User: What chemical problem does this site on the Blautia type II toxin-antitoxin system HicB family antitoxin pose?

Expert: A binder must satisfy the backbone hydrogen bonds of a strand edge and cover nonpolar side chains while accommodating nearby charges. All structures and binding outcomes here are computed, not measured.

User: The target is: MSKNIGYYMNLHYLFLVAGNNEEGYVASAIDLTGCLTCGDTMEELMKNIQDAKREWLEAAMEMGLEIPEPLNL

The starting minibinder is: EEEEEEEEEELRRLRSEARRNIRENSSEEGGIRIVVFKSVAEAAAFLLQVYGSPEDAERFFEPLISSGKVSPKTARLLRRLLRLLRRLR

A model of the two together, with the target as the first chain:
């Protein structure tokens, strides 16, 4: 096994973001099913995205799941 | 019935707009690529395609809403997203 958490954390997974500062934000990763989070501001959201990405990846590695790499679609 | 056909055409249009938005307007910050959708409807249309059904999407969103850690305003946003997912199916 040659790929670790650091490898995946350096990959630029795409997150779809909806919302604004007045309504709050939600984000969901396209290629990481179930990797989603929210925040009341963009700053909070970006921090939570990093946490959600790491948690998803760590869980997938622990369970032996196939981890997709980011694609253009 | 005619309403369902119009909603399916609208869904197809929203997905096309979402793909263009991803291609043209994504940005990178802190090692994360993001794209901000203009509307919750556009986001819902694309997420429905990603998850395959509103039920599957709800399975992942429900724990977030139920966590108790989401502010009231963000909870309203998430509930609106779920309603749109059910409508667009």
């Amino acid at each position: 096994m040659s790929k670790n958490i650091g490898y995946y954390m350096n990959l630029h997974y795409l997150f779809l973001v909806a919302g604004n500062n007045e309504e709050g934000y939600v984000a969901s990763a396209i290629d990481l099913t179930g990797c989603l989070t929210c925040g009341d501001t963009m700053e909070e959201l970006m921090k939570n995205i990093q946490d959600a990405k790491r948690e998803w990846l760590e869980a997938a590695m622990e369970m032996g799941l196939e981890i997709p790499e980011p694609l253009n679609l | 019935e005619e309403e369902e056909e119009e909603e399916e055409e609208e869904l197809r249009r929203l997905r096309s707009e979402a793909r263009r938005n991803i291609r043209e307007n994504s940005s990178e910050e802190g090692g994360i690529r993001i794209v901000v959708f203009k509307s919750v409807a556009e986001a819902a249309a694309f997420l429905l395609q990603v998850y395959g059904s509103p039920e599957d999407a709800e399975r992942f969103f429900e724990p977030l809403i139920s966590s108790g850690k989401v502010s009231p305003k963000t909870a309203r946003l998430l509930r609106r997203l779920l309603r749109l997912l059910r409508r667009l199916r």

Is the I32E/I34V/R80K mutant better than, worse than or the same as this start, our running best?

Expert: Worse, by prediction. Binder strand residue I32 nestles among target F15, M46, I49 and Q50. Glutamate gives up M46 and I49 for polar bonds to Y13, Q50 and K53. Binder V34 keeps its partners, while K80 loses the salt bridge to target E23. The edits' separate effects are unresolved.

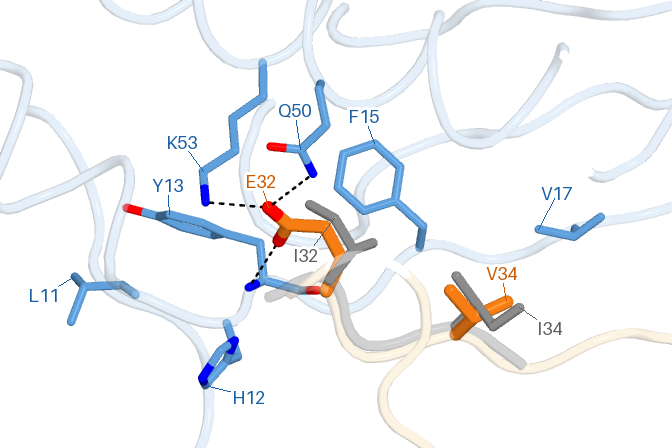
I32E and I34V near target F15, V17, Q50 and K53, with old side chains gray, new ones orange and target residues blue. These views use one predicted model apiece and draw its polar contacts as dashes; some don't hold up in repeat predictions, and the text doesn't count them.

User: Does E29D/L64E/R80A leave binding unchanged?

Expert: No, predicted binding drops sharply, and the binder cannot be placed reliably. L64, in its third helix, originally covers target L36, T37 and C38. A carboxylate may suit that patch poorly, but the other edits could contribute.

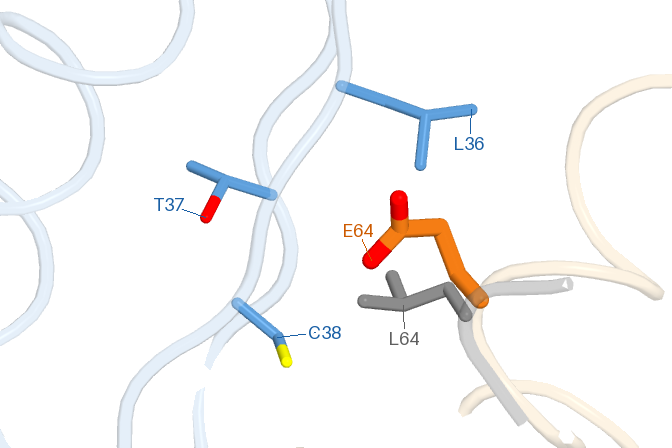
L64E with target L36, T37 and C38.

User: Can the S71Y mutant out-bind the running best?

Expert: No, it falls short in the prediction. The binder's loop serine hydrogen-bonds to target D40, whereas tyrosine merely leans against it. The ring probably carries the hydroxyl too far out.

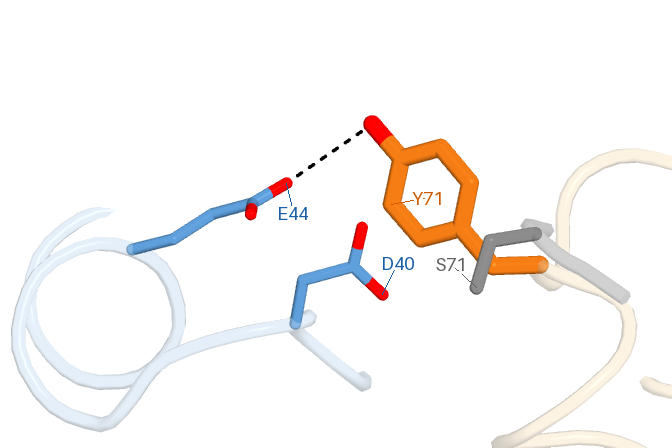
S71Y beside target D40 and E44.

User: Is G31Q a help, a hindrance or neither?

Expert: Neither, really, as modelled. The binder's loop glycine only grazes the target. Glutamine contacts target N10 and H12 and bonds to K53 through its backbone, without evident benefit.

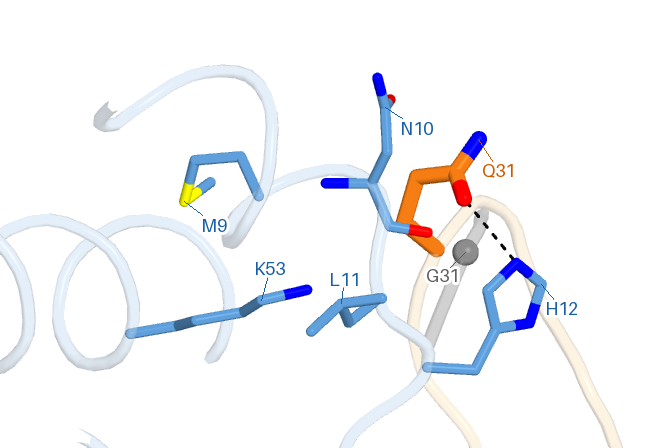
G31Q near target N10, H12 and K53.

User: Is Y51N better, worse or the same?

Expert: Predicted to be worse. From the binder's second helix, Y51 rests on target T33 and hydrogen-bonds to S28 and the G34 backbone. Asparagine, presumably too short, makes no lasting contact.

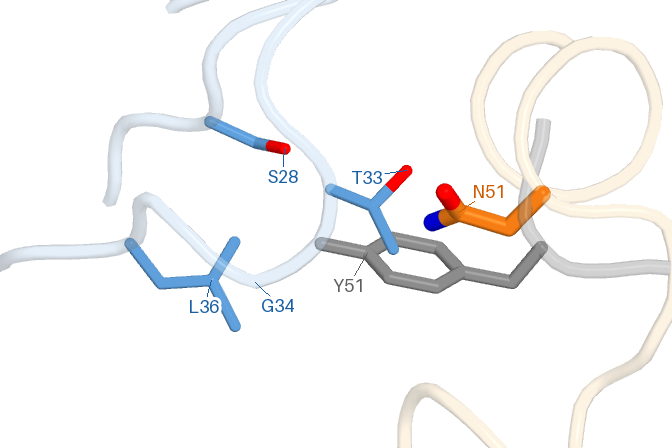
Y51N with target S28, T33, G34 and L36.

User: Does R80Q leave binding unchanged?

Expert: Yes, computed binding is about the same. The salt bridge from the binder's fourth helix to target E23 disappears, which suggests it contributes little.

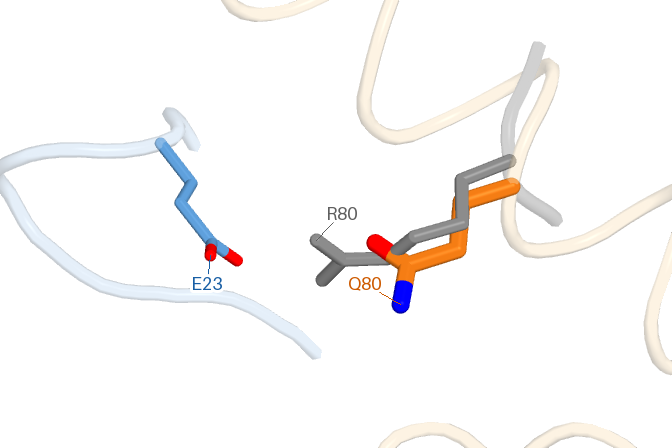
R80Q opposite target E23.

User: Can S26A/I32G/I34V beat the running best?

Expert: No, it is expected to bind less well. Binder position 26 has little contact either way, and V34 still meets target V17 and M46. Glycine vacates the nonpolar site I32 fills, the likeliest cause, though it is not isolated here.

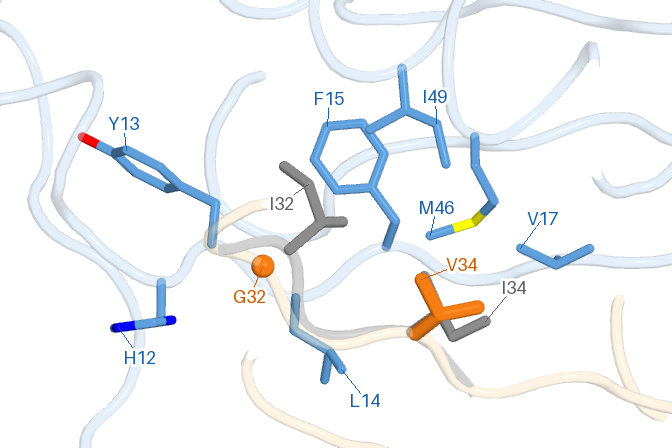
I32G and I34V near target F15, V17, M46 and I49.

User: What is your verdict on K73Q?

Expert: Neither help nor hindrance, by prediction. In the binder's fourth helix, glutamine retains contact with target E23 but loses lysine's contact with D40 and hydrogen bond to the N21 backbone. Both appear dispensable.

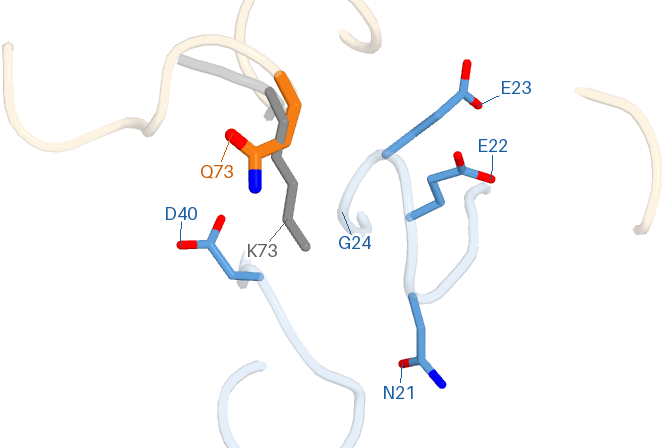
K73Q near target N21, E23 and D40.

User: How does F46S compare with the running best?

Expert: It is worse in the model. F46, in the binder's second helix, covers target L16 and I30, while serine scarcely reaches L16. That hydrophobic patch seems to need a larger side chain.

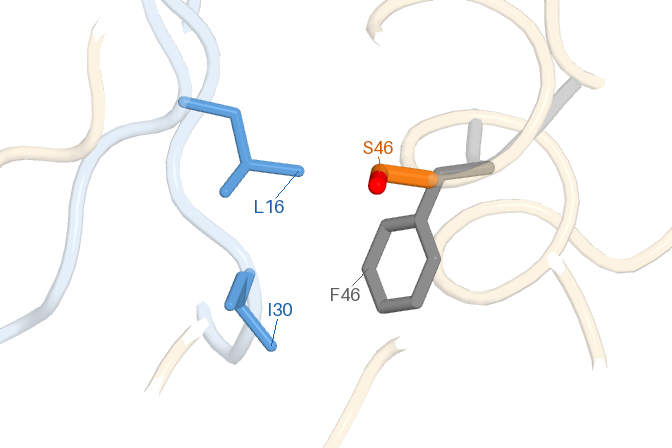
F46S facing target L16 and I30.

User: Is binding unchanged with E29S/G31I/S71T?

Expert: No, predicted binding goes down. Binder S29 loses a faint contact with target M46, I31 reaches M9, and T71 keeps the D40 hydrogen bond. Binder G30 also loses its backbone bond to target Q50, so the loop may be shifting, but no single edit can be blamed.

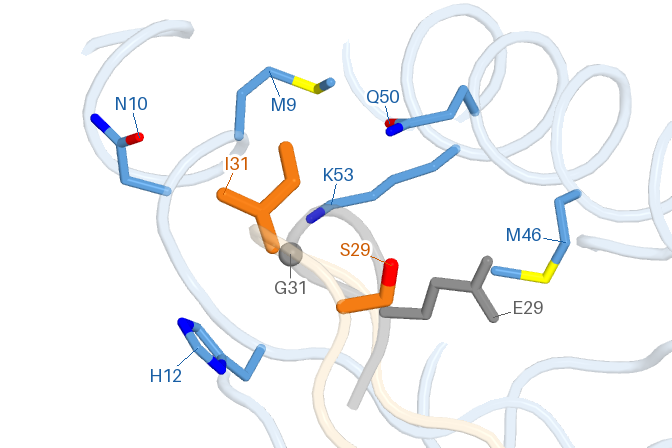
G31I and E29S near target M9, M46 and Q50.

User: Can E28L/L64Y/L78M out-bind the running best?

Expert: Yes, it is predicted to, and it becomes the running best. Binder L28, in the first strand, still touches target H12 but without a hydrogen bond, and M78, in the fourth helix, stays on V26. Binder Y64 preserves leucine's contacts and adds a hydrogen bond to target T37. That bond may help, though the credit belongs to the edits together.

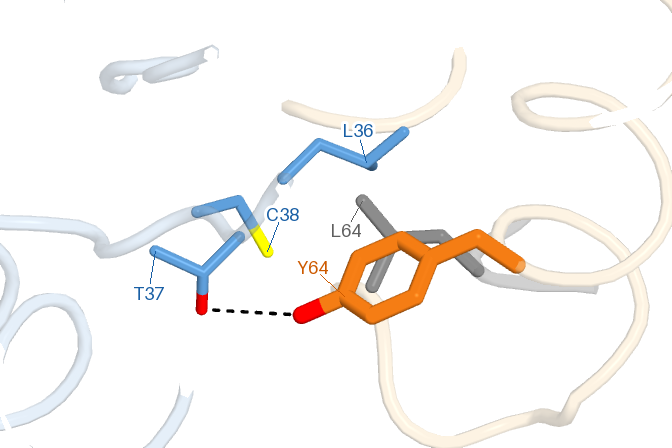
L64Y against target L36, T37 and C38.

User: Does I32E alone help or hinder this new running best?

Expert: It hinders predicted binding. Glutamate again hydrogen-bonds to target Y13 and Q50 and forms a salt bridge with K53, leaving M46 and I49. Those polar bonds apparently cannot replace the nonpolar burial.

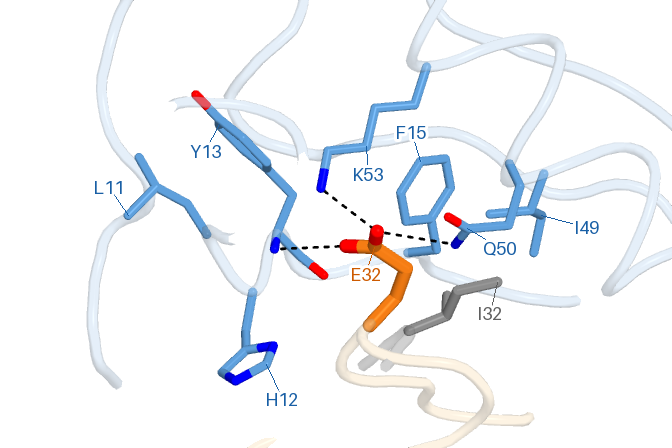
I32E among target Y13, I49, Q50 and K53.

User: Is Y51F better, worse or the same?

Expert: Worse, as computed. Without its hydroxyl, the binder's ring loses the hydrogen bond to target S28 and its hold on T33. Together with Y51N, this suggests that both reach and a polar tip matter.

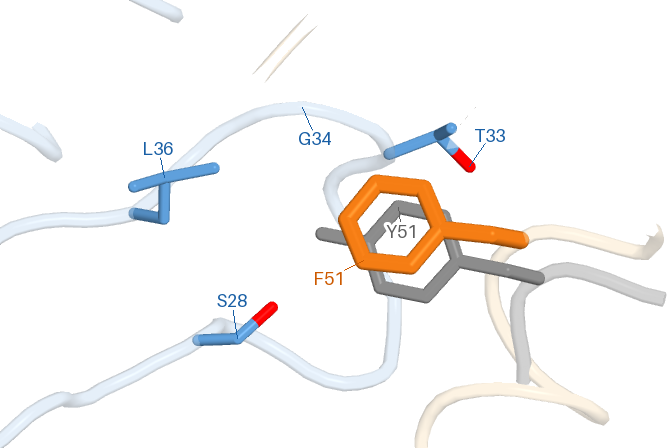
Y51F near target S28, T33, G34 and L36.

User: Does G30M/L47Q/V70I leave binding as it is?

Expert: No, modelled binding falls steeply. Binder M30 loses glycine's backbone bond to target Q50, while I70 stays on C38. In the second helix, Q47 abandons target L16 and bonds to S28, which binder Y51 releases. Competition for S28 is one possible explanation.

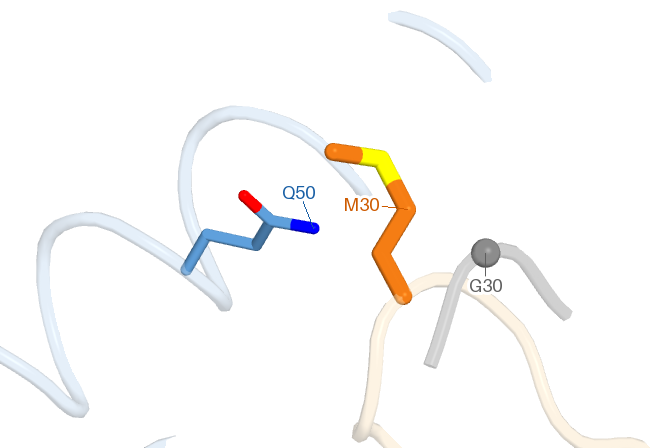
G30M beside target Q50.

User: Can F46Y outdo the running best?

Expert: Yes, by prediction, and it is carried forward. Tyrosine covers target L16 and I30 just as phenylalanine does. No new hydrogen bond to the target appears, so the contacts leave the gain unexplained.

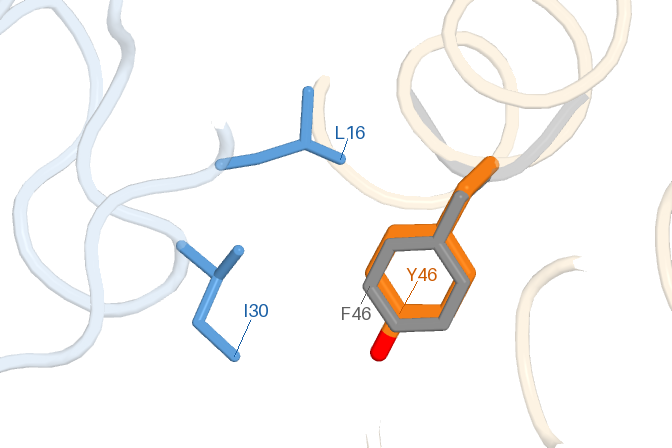
F46Y facing target L16 and I30.

User: With Y46 in place, is I32E a help, a hindrance or neither?

Expert: A large hindrance in the prediction. The same polar bonds to target Y13, Q50 and K53 replace contact with M46 and I49, reinforcing the case for a hydrophobic residue here.

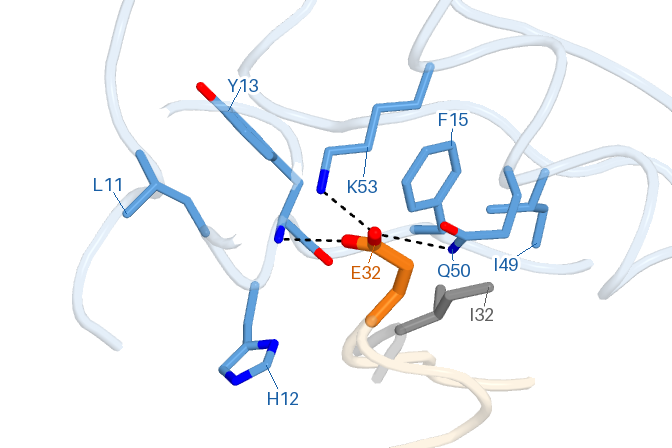
I32E with target F15, I49, Q50 and K53.

User: Where does V36N/F37L/F60V stand against the running best?

Expert: It is predicted to be far worse. On the binder's strand, position 36 remains marginal, and L37 keeps its contact with target L16 and backbone pairing with V17. In the third helix, V60 trades target T33 for L36. Such modest shifts do not explain the drop; losing aromatic rings might weaken the binder's own core.

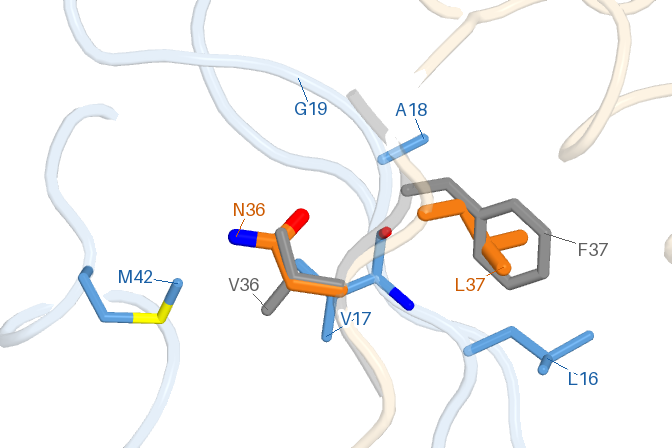
F37L and V36N near target L16, V17, G19 and M42.

User: Does V40N leave binding unchanged?

Expert: No, expected binding goes down. V40, in the binder's second helix, has no persistent target contact, and asparagine adds a hydrogen bond to target E23. However, binder R33, L47 and Y51 lose contact with target H12, L16 and T33 respectively, perhaps outweighing it.

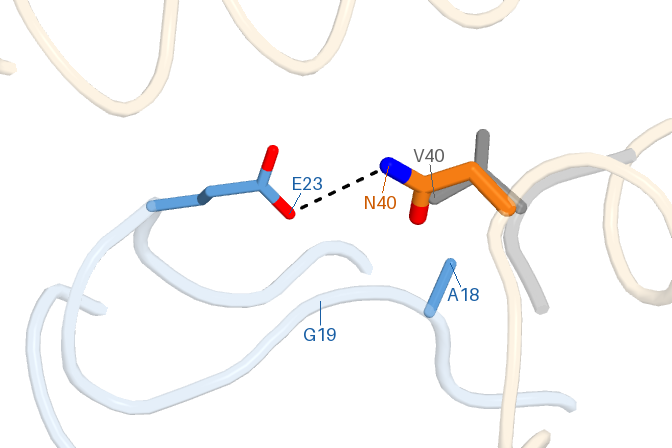
V40N near target A18, G19 and E23.

User: Can Y64R out-bind the running best?

Expert: Yes, it can in the model, and it is kept. Arginine fits less closely against target T37 and C38 but retains the T37 hydrogen bond and adds one to the L36 backbone. Its long stem lies on L36, so it plausibly serves both the nonpolar and polar parts of this patch.

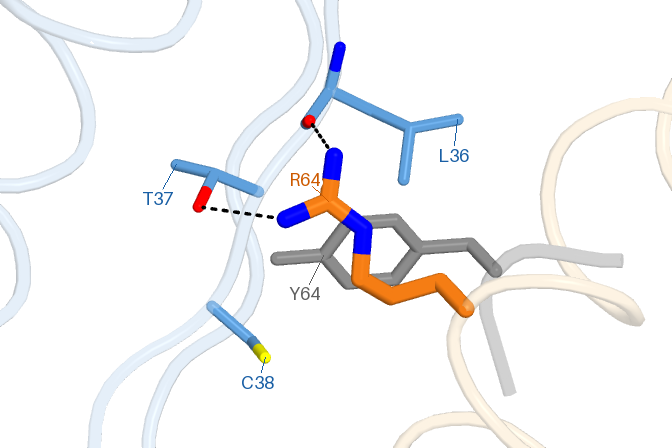
Y64R against target L36, T37 and C38.

User: Which design is best overall?

Expert: The one carrying E28L/F46Y/L64R/L78M relative to the start. It is predicted to bind far better, with a confidently modelled interface.

Its sequence is: EEEEEEEEEELRRLRSEARRNIRENSSLEGGIRIVVFKSVAEAAAYLLQVYGSPEDAERFFEPRISSGKVSPKTARLMRRLLRLLRRLR

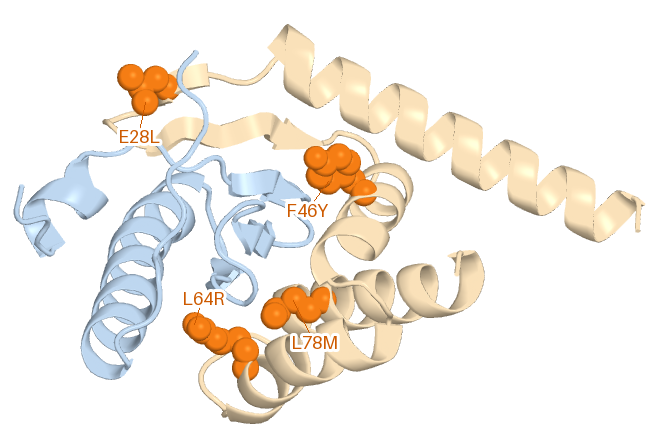
The final complex, with the target pale blue, the binder pale orange and side chains that differ from the start as orange spheres.

User: What does this target want from a binder?

Expert: The predictions favor a binder strand, residues 33 to 37, paired with the backbone of target F15 and V17, with hydrophobic I32 against target M46 and I49. They favor an aromatic at binder 46, preferably tyrosine, over target L16 and I30, and tyrosine at binder 51 bonding to target S28. Binder 64 does best with arginine reaching target L36 and T37, and binder 71 with serine bonding to target D40. Binder L28 and M78 are supported only as part of a combination, while positions 31, 73 and 80 each tolerate glutamine.

They disfavor glutamate at binder 32, asparagine at 40, serine at 46, losing the tyrosine at 51 and a bulky ring at 71. Above all, they discourage trading established nonpolar contacts for an extra hydrogen bond or salt bridge.